# Designing a minibinder for an inosine/xanthosine triphosphatase

The target was an inosine/xanthosine triphosphatase, or possibly one domain of it, from unclassified Candidatus Bathyarchaeota.

Target sequence: MLVVVGSTSPVKIQAAKSAFDAFFEDVDVKGLGVSSGVKPFPTSDEETRRGALNRVRRLSMAEPGADYYVGLEGGLSQLGGWMVVKELAVVVHGGEVGVGVSPGYVCPDTLYKLIVSTSDAAGRRTIDEYFGEAEVLSGQGPIGVLTGGRLSRTHASTEAVVCALTRFASPKYY

Starting binder sequence: MRDLSEFTDDQLAALRYAAEQDVKPGGWNRGMRELAKFTEENGYAPNNEAVMDAFDQFVEEAE

The two are predicted to dock like this:
């Protein structure tokens, strides 16, 4: 079984591997860097969904022989007066689209203001400076820093992909 | 706004048609086939960024 993930991030590749291994045997996962067509930190569920879908469309074009395509896009969304950080997973198989969402947390106001005021080019460095830690987005992520290591980005992304697989694991309900 | 200036009117119409197929219920495979046909007929790599960016815009407009 070949699974292609729309990122070269080891975190996202491992998350997809962990999620697929929970459902299937003999899973081969590879990453392919693709554009999202949206800004680096989407600020609505609609924009986050577009980013994730845009990635899997690019994967489908680049690797037409894969069994599954996985797009992961992190973003912010509004829940009343709160801005919630979460990650959306999109899984495509046989032209069917499964969707899952990671655990979310309310974004600190200071982090939110920084994210929305920062250009694409400065985004990663800005997050590292905010937390005082190198490679936050490619490492444990803000969720890892904010939970004091109790959750990791890999775990959160794994949960999103597991939930995106529900359509394929339990098709009789869909 | 994406830069669409490299495409002819006929090419833009084909990309819009592919996007319209993609957004229909159950339309994923049809949309991807039309996009693959476009890239082959017009000499683009399958994952050409200008093509995919134009396709993204037309998907957004069709939704």

All structures and outcomes here were computed from models of the binding interface, and none was measured.

## The binder's third helix and its two ends

We began with the binder's Asp56 to Ser, which was predicted to be neutral. In the third helix, aspartate had rested against target Asn54 and formed a salt bridge with target Arg58. Serine gave up that bridge and hydrogen-bonded to Asn54, apparently an even trade. The starting design remained the running best.

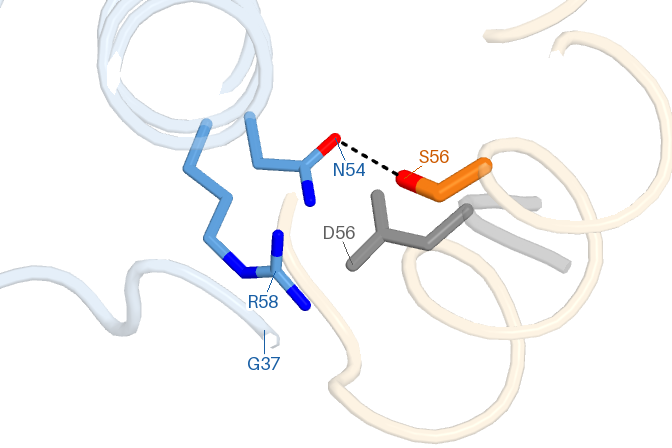
Asp56 to Ser near target Gly37, Asn54 and Arg58, with the old side chain gray, the new one orange and target residues blue. In every panel, a dashed line is a polar contact in that particular model; only those that persist from model to model count as bonds in the text.

Next door, Phe55 to Lys was predicted to be strongly deleterious. The ring had lain against target Arg57, and with lysine the binder could not be placed reliably. An aromatic face suits arginine's flat, charged end, whereas a second positive charge would probably repel it.

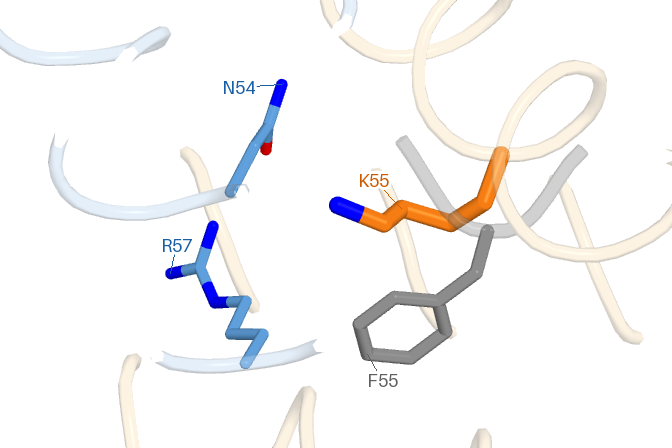
Phe55 to Lys, with target Asn54 and Arg57.

Met52 to Tyr, on the same helix, also gave a far poorer predicted binder. Methionine had nestled among target Arg57, Arg58 and Met61. The variant yielded no trustworthy complex, perhaps because a rigid ring could not follow the space that a flexible chain had filled.

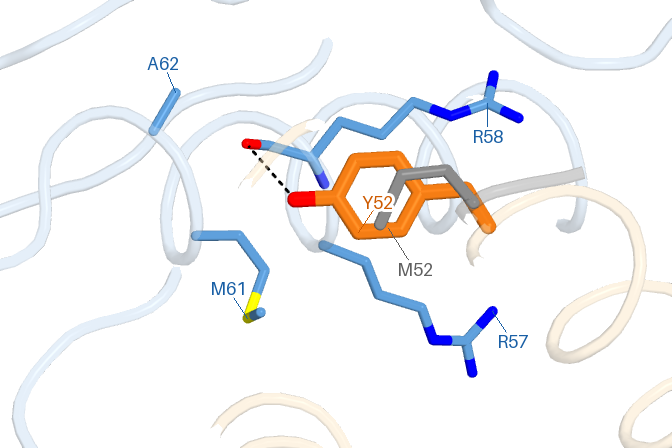
Met52 to Tyr, with target Arg57, Arg58, Met61 and Ala62.

In the binder's N-terminal loop, Arg2 to Tyr was predicted to be harmful. Both residues hydrogen-bonded to the backbone of target Gly37, so the contacts did not explain the loss.

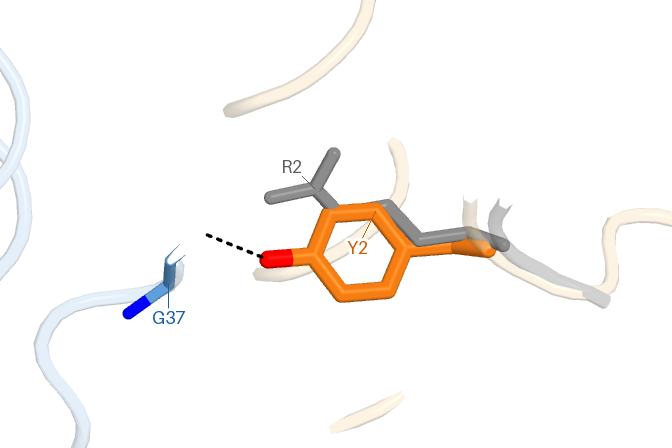
Arg2 to Tyr, with target Gly37.

At the other end, Glu63 to Trp was predicted to be deleterious. Glutamate had formed a salt bridge with target Arg49 while sitting near the like charge of target Glu46. Tryptophan removed both interactions and simply leaned on Arg49, suggesting that the bridge was worth more than the repulsion cost.

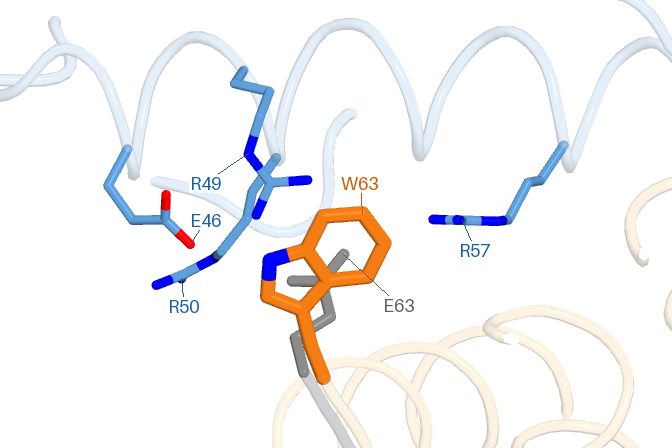
Glu63 to Trp, with target Glu46, Arg49, Arg50 and Arg57.

## Along the target's arginine-rich helix

In the loop before the binder's third helix, Asn47 to Leu was predicted to be beneficial. Both side chains touched target Arg58 and Ala62, but leucine probably better suited the alanine's methyl group and the arginine's hydrocarbon stem.

Other contacts shifted too. Binder Ala36 reached target Met61, binder Met52 left target Arg57, and binder Glu49 lost its hydrogen bond to target Ser35 and its salt bridge to target Arg58. The Leu47 design became the running best.

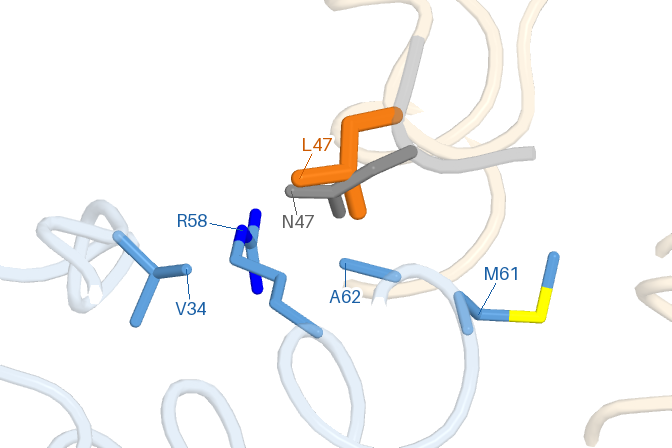
Asn47 to Leu, with target Val34, Arg58, Met61 and Ala62.

Glu60 to Asp, late in the third helix, made a poorer predicted binder. Either acid packed and formed a salt bridge with target Arg50, leaving no obvious cause in the contacts. Aspartate's shorter reach or weaker preference for helices may have mattered.

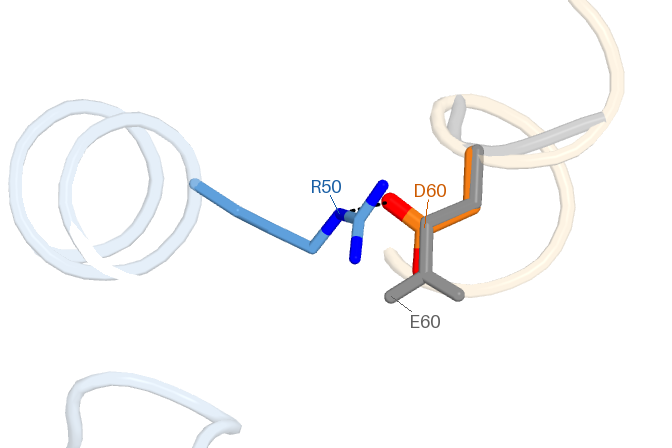
Glu60 to Asp, with target Arg50.

The next round tried Met52 to Gln, and it was predicted to be very harmful. Methionine had been resting on target Arg58, and glutamine left the binding arrangement uncertain. Its length is similar, but its tip is polar. Together with the tyrosine result, this suggested a need for a side chain both flexible and nonpolar.

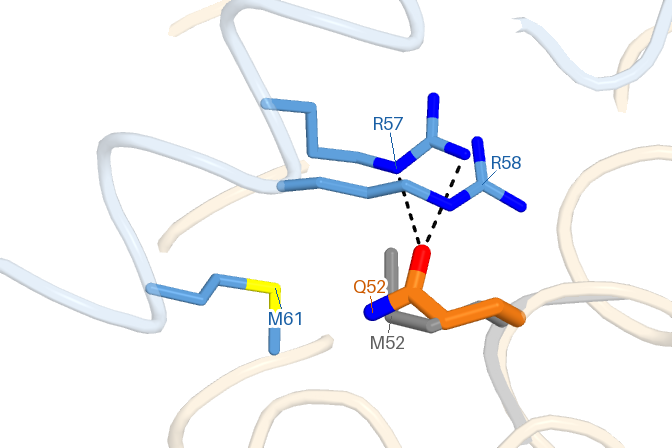
Met52 to Gln, with target Arg57, Arg58 and Met61.

For Val59 to Gln, the predicted effect was severely deleterious. This third-helix valine had touched target Arg57 in the starting design. No dependable model of the complex emerged, possibly because a longer, polar side chain disturbed a compact hydrophobic spot.

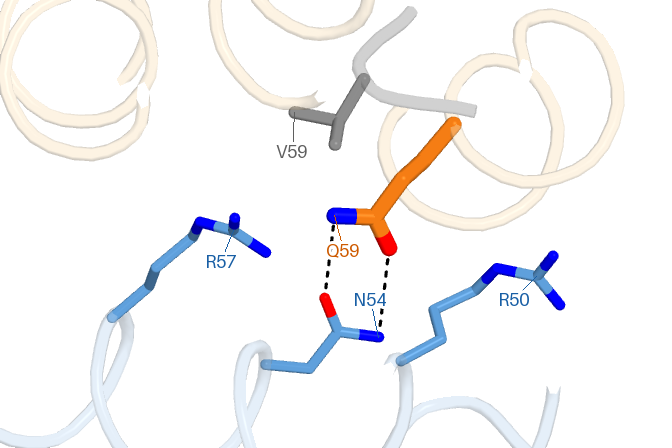
Val59 to Gln, with target Arg50, Asn54 and Arg57.

## Around target Met61

In the binder's second helix, Leu35 to Met produced a much poorer predicted binder. Leucine had made a nonpolar contact with target Met61. Methionine is hydrophobic too, yet the binder found no convincing position, hinting that leucine's branched shape mattered.

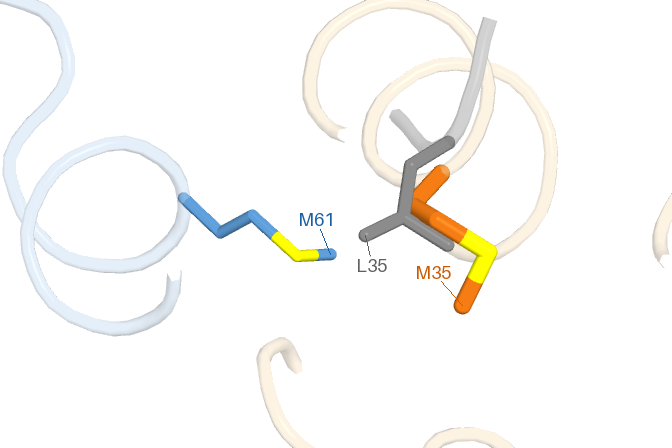
Leu35 to Met, with target Met61.

Leu35 to Phe was likewise predicted to be highly deleterious. With a ring replacing the leucine beside target Met61, the docking was again unreliable. Neither a flexible chain nor an aromatic group could stand in, so this position seemed to depend on exact fit.

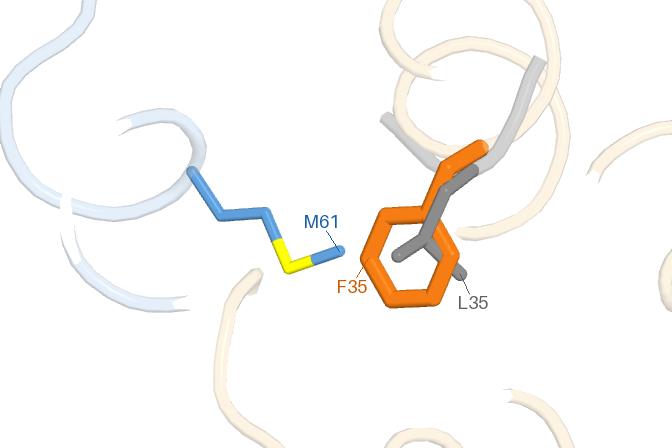
Leu35 to Phe, with target Met61.

Pro46 to Gln, in the binder's loop beside Leu47, was predicted to be harmful. Proline had touched target Met61. Glutamine kept that contact, hydrogen-bonded to the same residue's backbone and reached target Ala62. The extra contacts did not account for the result, though proline may have helped by stiffening the loop.

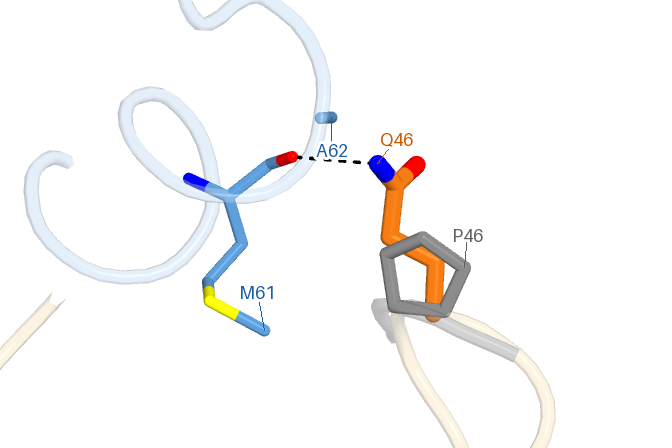
Pro46 to Gln, with target Met61 and Ala62.

## Between the target's helix and strands

Trp28 to Tyr, in the second helix, was predicted to be helpful. Tryptophan had covered target Val56, Arg57, Val92, Gly95 and Val97. Tyrosine packed against Arg57, Ser60, Val92 and Gly95, adding hydrogen bonds to Ser60 and the backbones of Val56 and Arg57. Binder Asn29 also gained a hydrogen bond to the backbone of target Gly94.

The site seemed to reward a smaller ring with a hydroxyl for its polar groups. Tyr28 joined Leu47 in the running best.

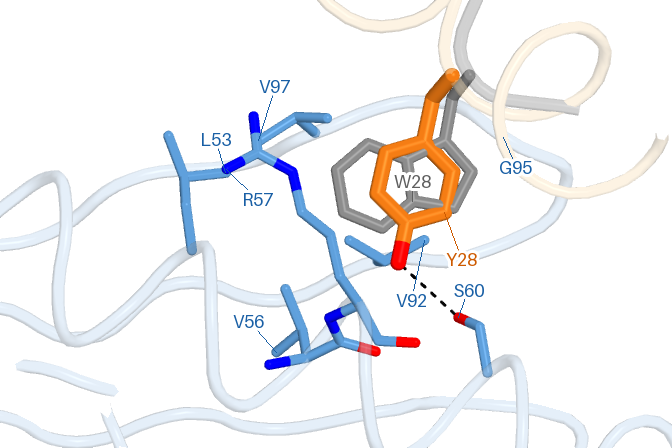
Trp28 to Tyr, with target Leu53, Val56, Arg57, Ser60, Val92, Gly95 and Val97.

## From target Met61 back to Arg49

Farther along the second helix, Ala36 to Leu was predicted to be strongly harmful. Alanine had been touching target Met61, and the leucine variant could not be docked with confidence. There may have been room for little more than a methyl group.

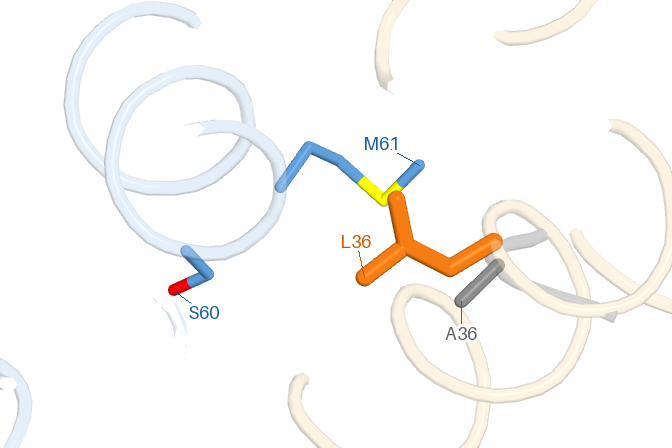
Ala36 to Leu, laid onto the earlier design's pose, with target Ser60 and Met61.

Val59 to Glu gave a far poorer predicted binder. An acid might seem a natural partner for target Arg57, which valine had touched, but no credible complex resulted. As with glutamine, a longer, polar side chain apparently could not do the job of a compact, nonpolar one.

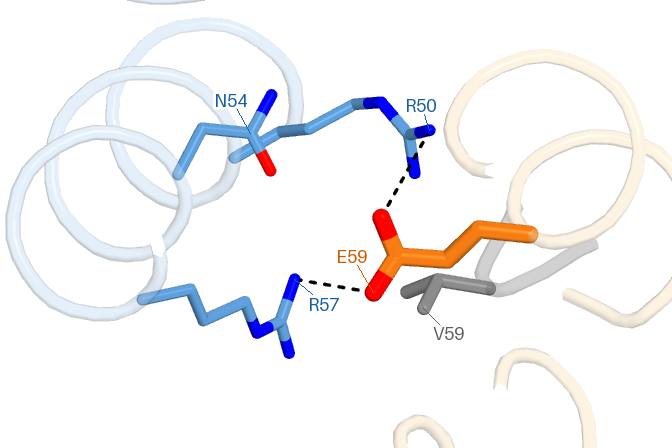
Val59 to Glu, with target Arg50, Asn54 and Arg57.

At the C-terminus, Glu63 to Met was predicted to be very deleterious. An uncharged side chain would escape repulsion from target Glu46 but could not form the salt bridge to target Arg49. The binder's placement became doubtful, again pointing to the value of that bridge.

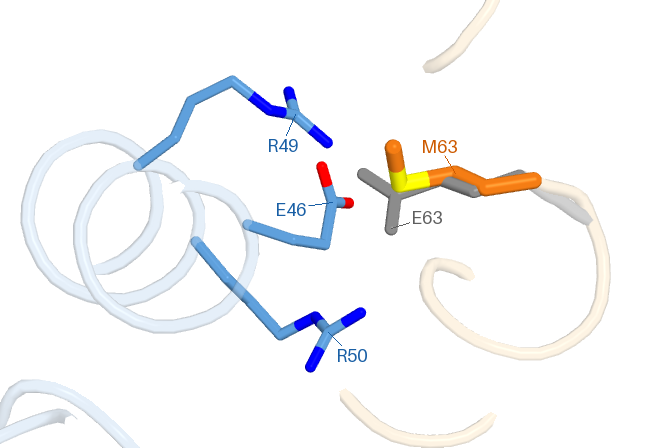
Glu63 to Met, laid onto the earlier design's pose, with target Glu46, Arg49 and Arg50.

## Target Arg57 and the edges of the site

In the first helix, Asp22 to Tyr yielded a better predicted binder. Aspartate had packed against target Arg57 and formed a salt bridge with it. Tyrosine kept the packing and offered a hydrogen bond instead, its ring plausibly giving the arginine a broader surface to lie on.

Elsewhere, binder Met32 regained contact with target Met61, binder Met52 returned to target Arg57, and binder Glu49 recovered its bridge to target Arg58. Binder Tyr28 lost its bond to the Arg57 backbone, and binder Pro46 left Met61. Tyr22 was carried into the running best.

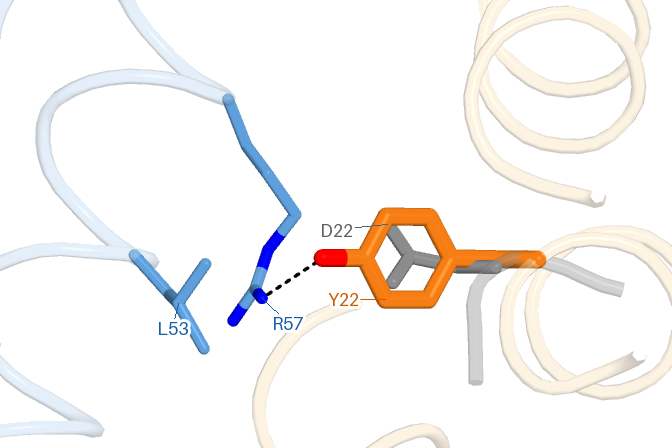
Asp22 to Tyr, with target Leu53 and Arg57.

Back in the loop, Leu47 to Asp was predicted to be severely harmful. Leucine had lain against target Arg58 and Ala62, and aspartate gave no reliable bound structure despite the nearby positive charge. Leucine had outdone asparagine as well, so this patch seemed to prefer nonpolar packing.

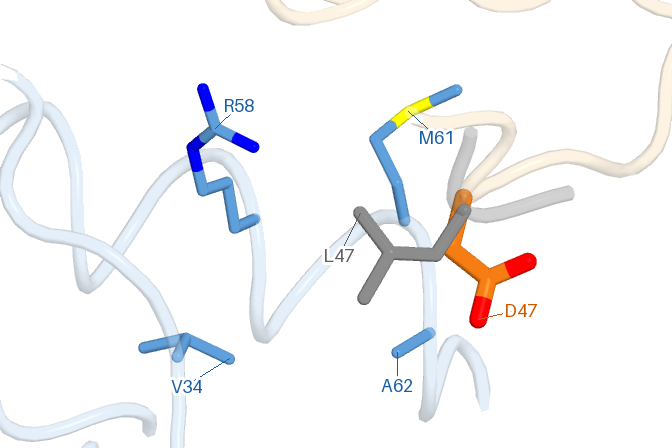
Leu47 to Asp, with target Val34, Arg58, Met61 and Ala62.

Glu63 to Lys made a much poorer predicted binder. Lysine might have attracted target Glu46, but it would also put a positive charge where glutamate had paired with target Arg49. The modelled complex was too uncertain to interpret. Every replacement here removed the acid, the likeliest common cause of their losses.

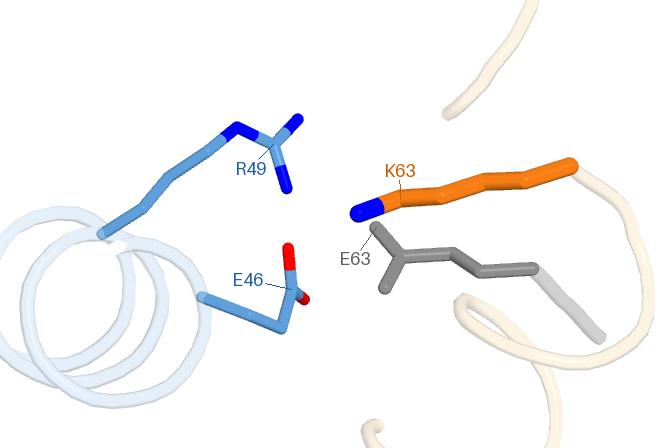
Glu63 to Lys, with target Glu46 and Arg49.

## What this target wants from a binder

The best design combined Asn47 to Leu, Trp28 to Tyr and Asp22 to Tyr. It was a far better predicted binder than the start, with a confidently modelled interface.

Final binder sequence: MRDLSEFTDDQLAALRYAAEQYVKPGGYNRGMRELAKFTEENGYAPLNEAVMDAFDQFVEEAE

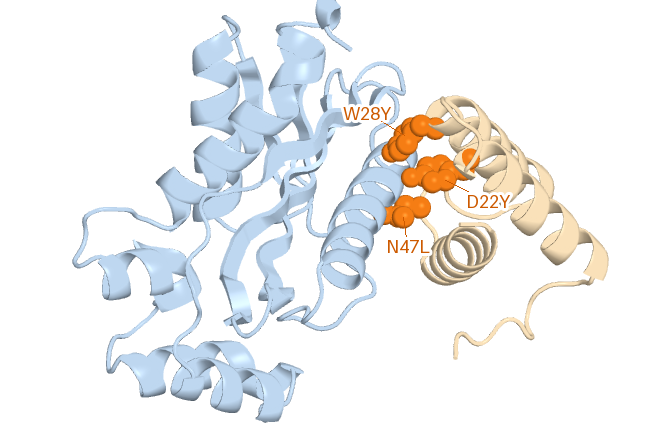
The whole final complex, with the target pale blue, the binder pale orange and side chains that differ from the start as orange spheres.

The predictions favor aromatic residues around target Arg57: tyrosine at binder position 22, phenylalanine at 55, and a tyrosine at 28 that also hydrogen-bonds to target Ser60 and the Val56 backbone.

Around target Arg58, Met61 and Ala62, they favor closely fitted nonpolar side chains, namely the binder's Leu35, Leu47 and Met52. Binder Met32 shared this patch but was never varied. Binder Ala36, Pro46 and Val59 also appear worth keeping.

Toward target Arg50 and Arg49, they favor glutamates at binder positions 60 and 63. Binder Glu49, Asp53 and Asp56 paired with target Arg58 in the final model, although serine at 56 was predicted to be harmless in the starting design.

They disfavor extra bulk near target Met61, polar replacements at binder positions 47, 52 and 59, and lysine at 55 or 63. Nor do they support adding an acid wherever an arginine is near, since at binder positions 22, 47 and 59 a ring or a nonpolar side chain was predicted to serve better.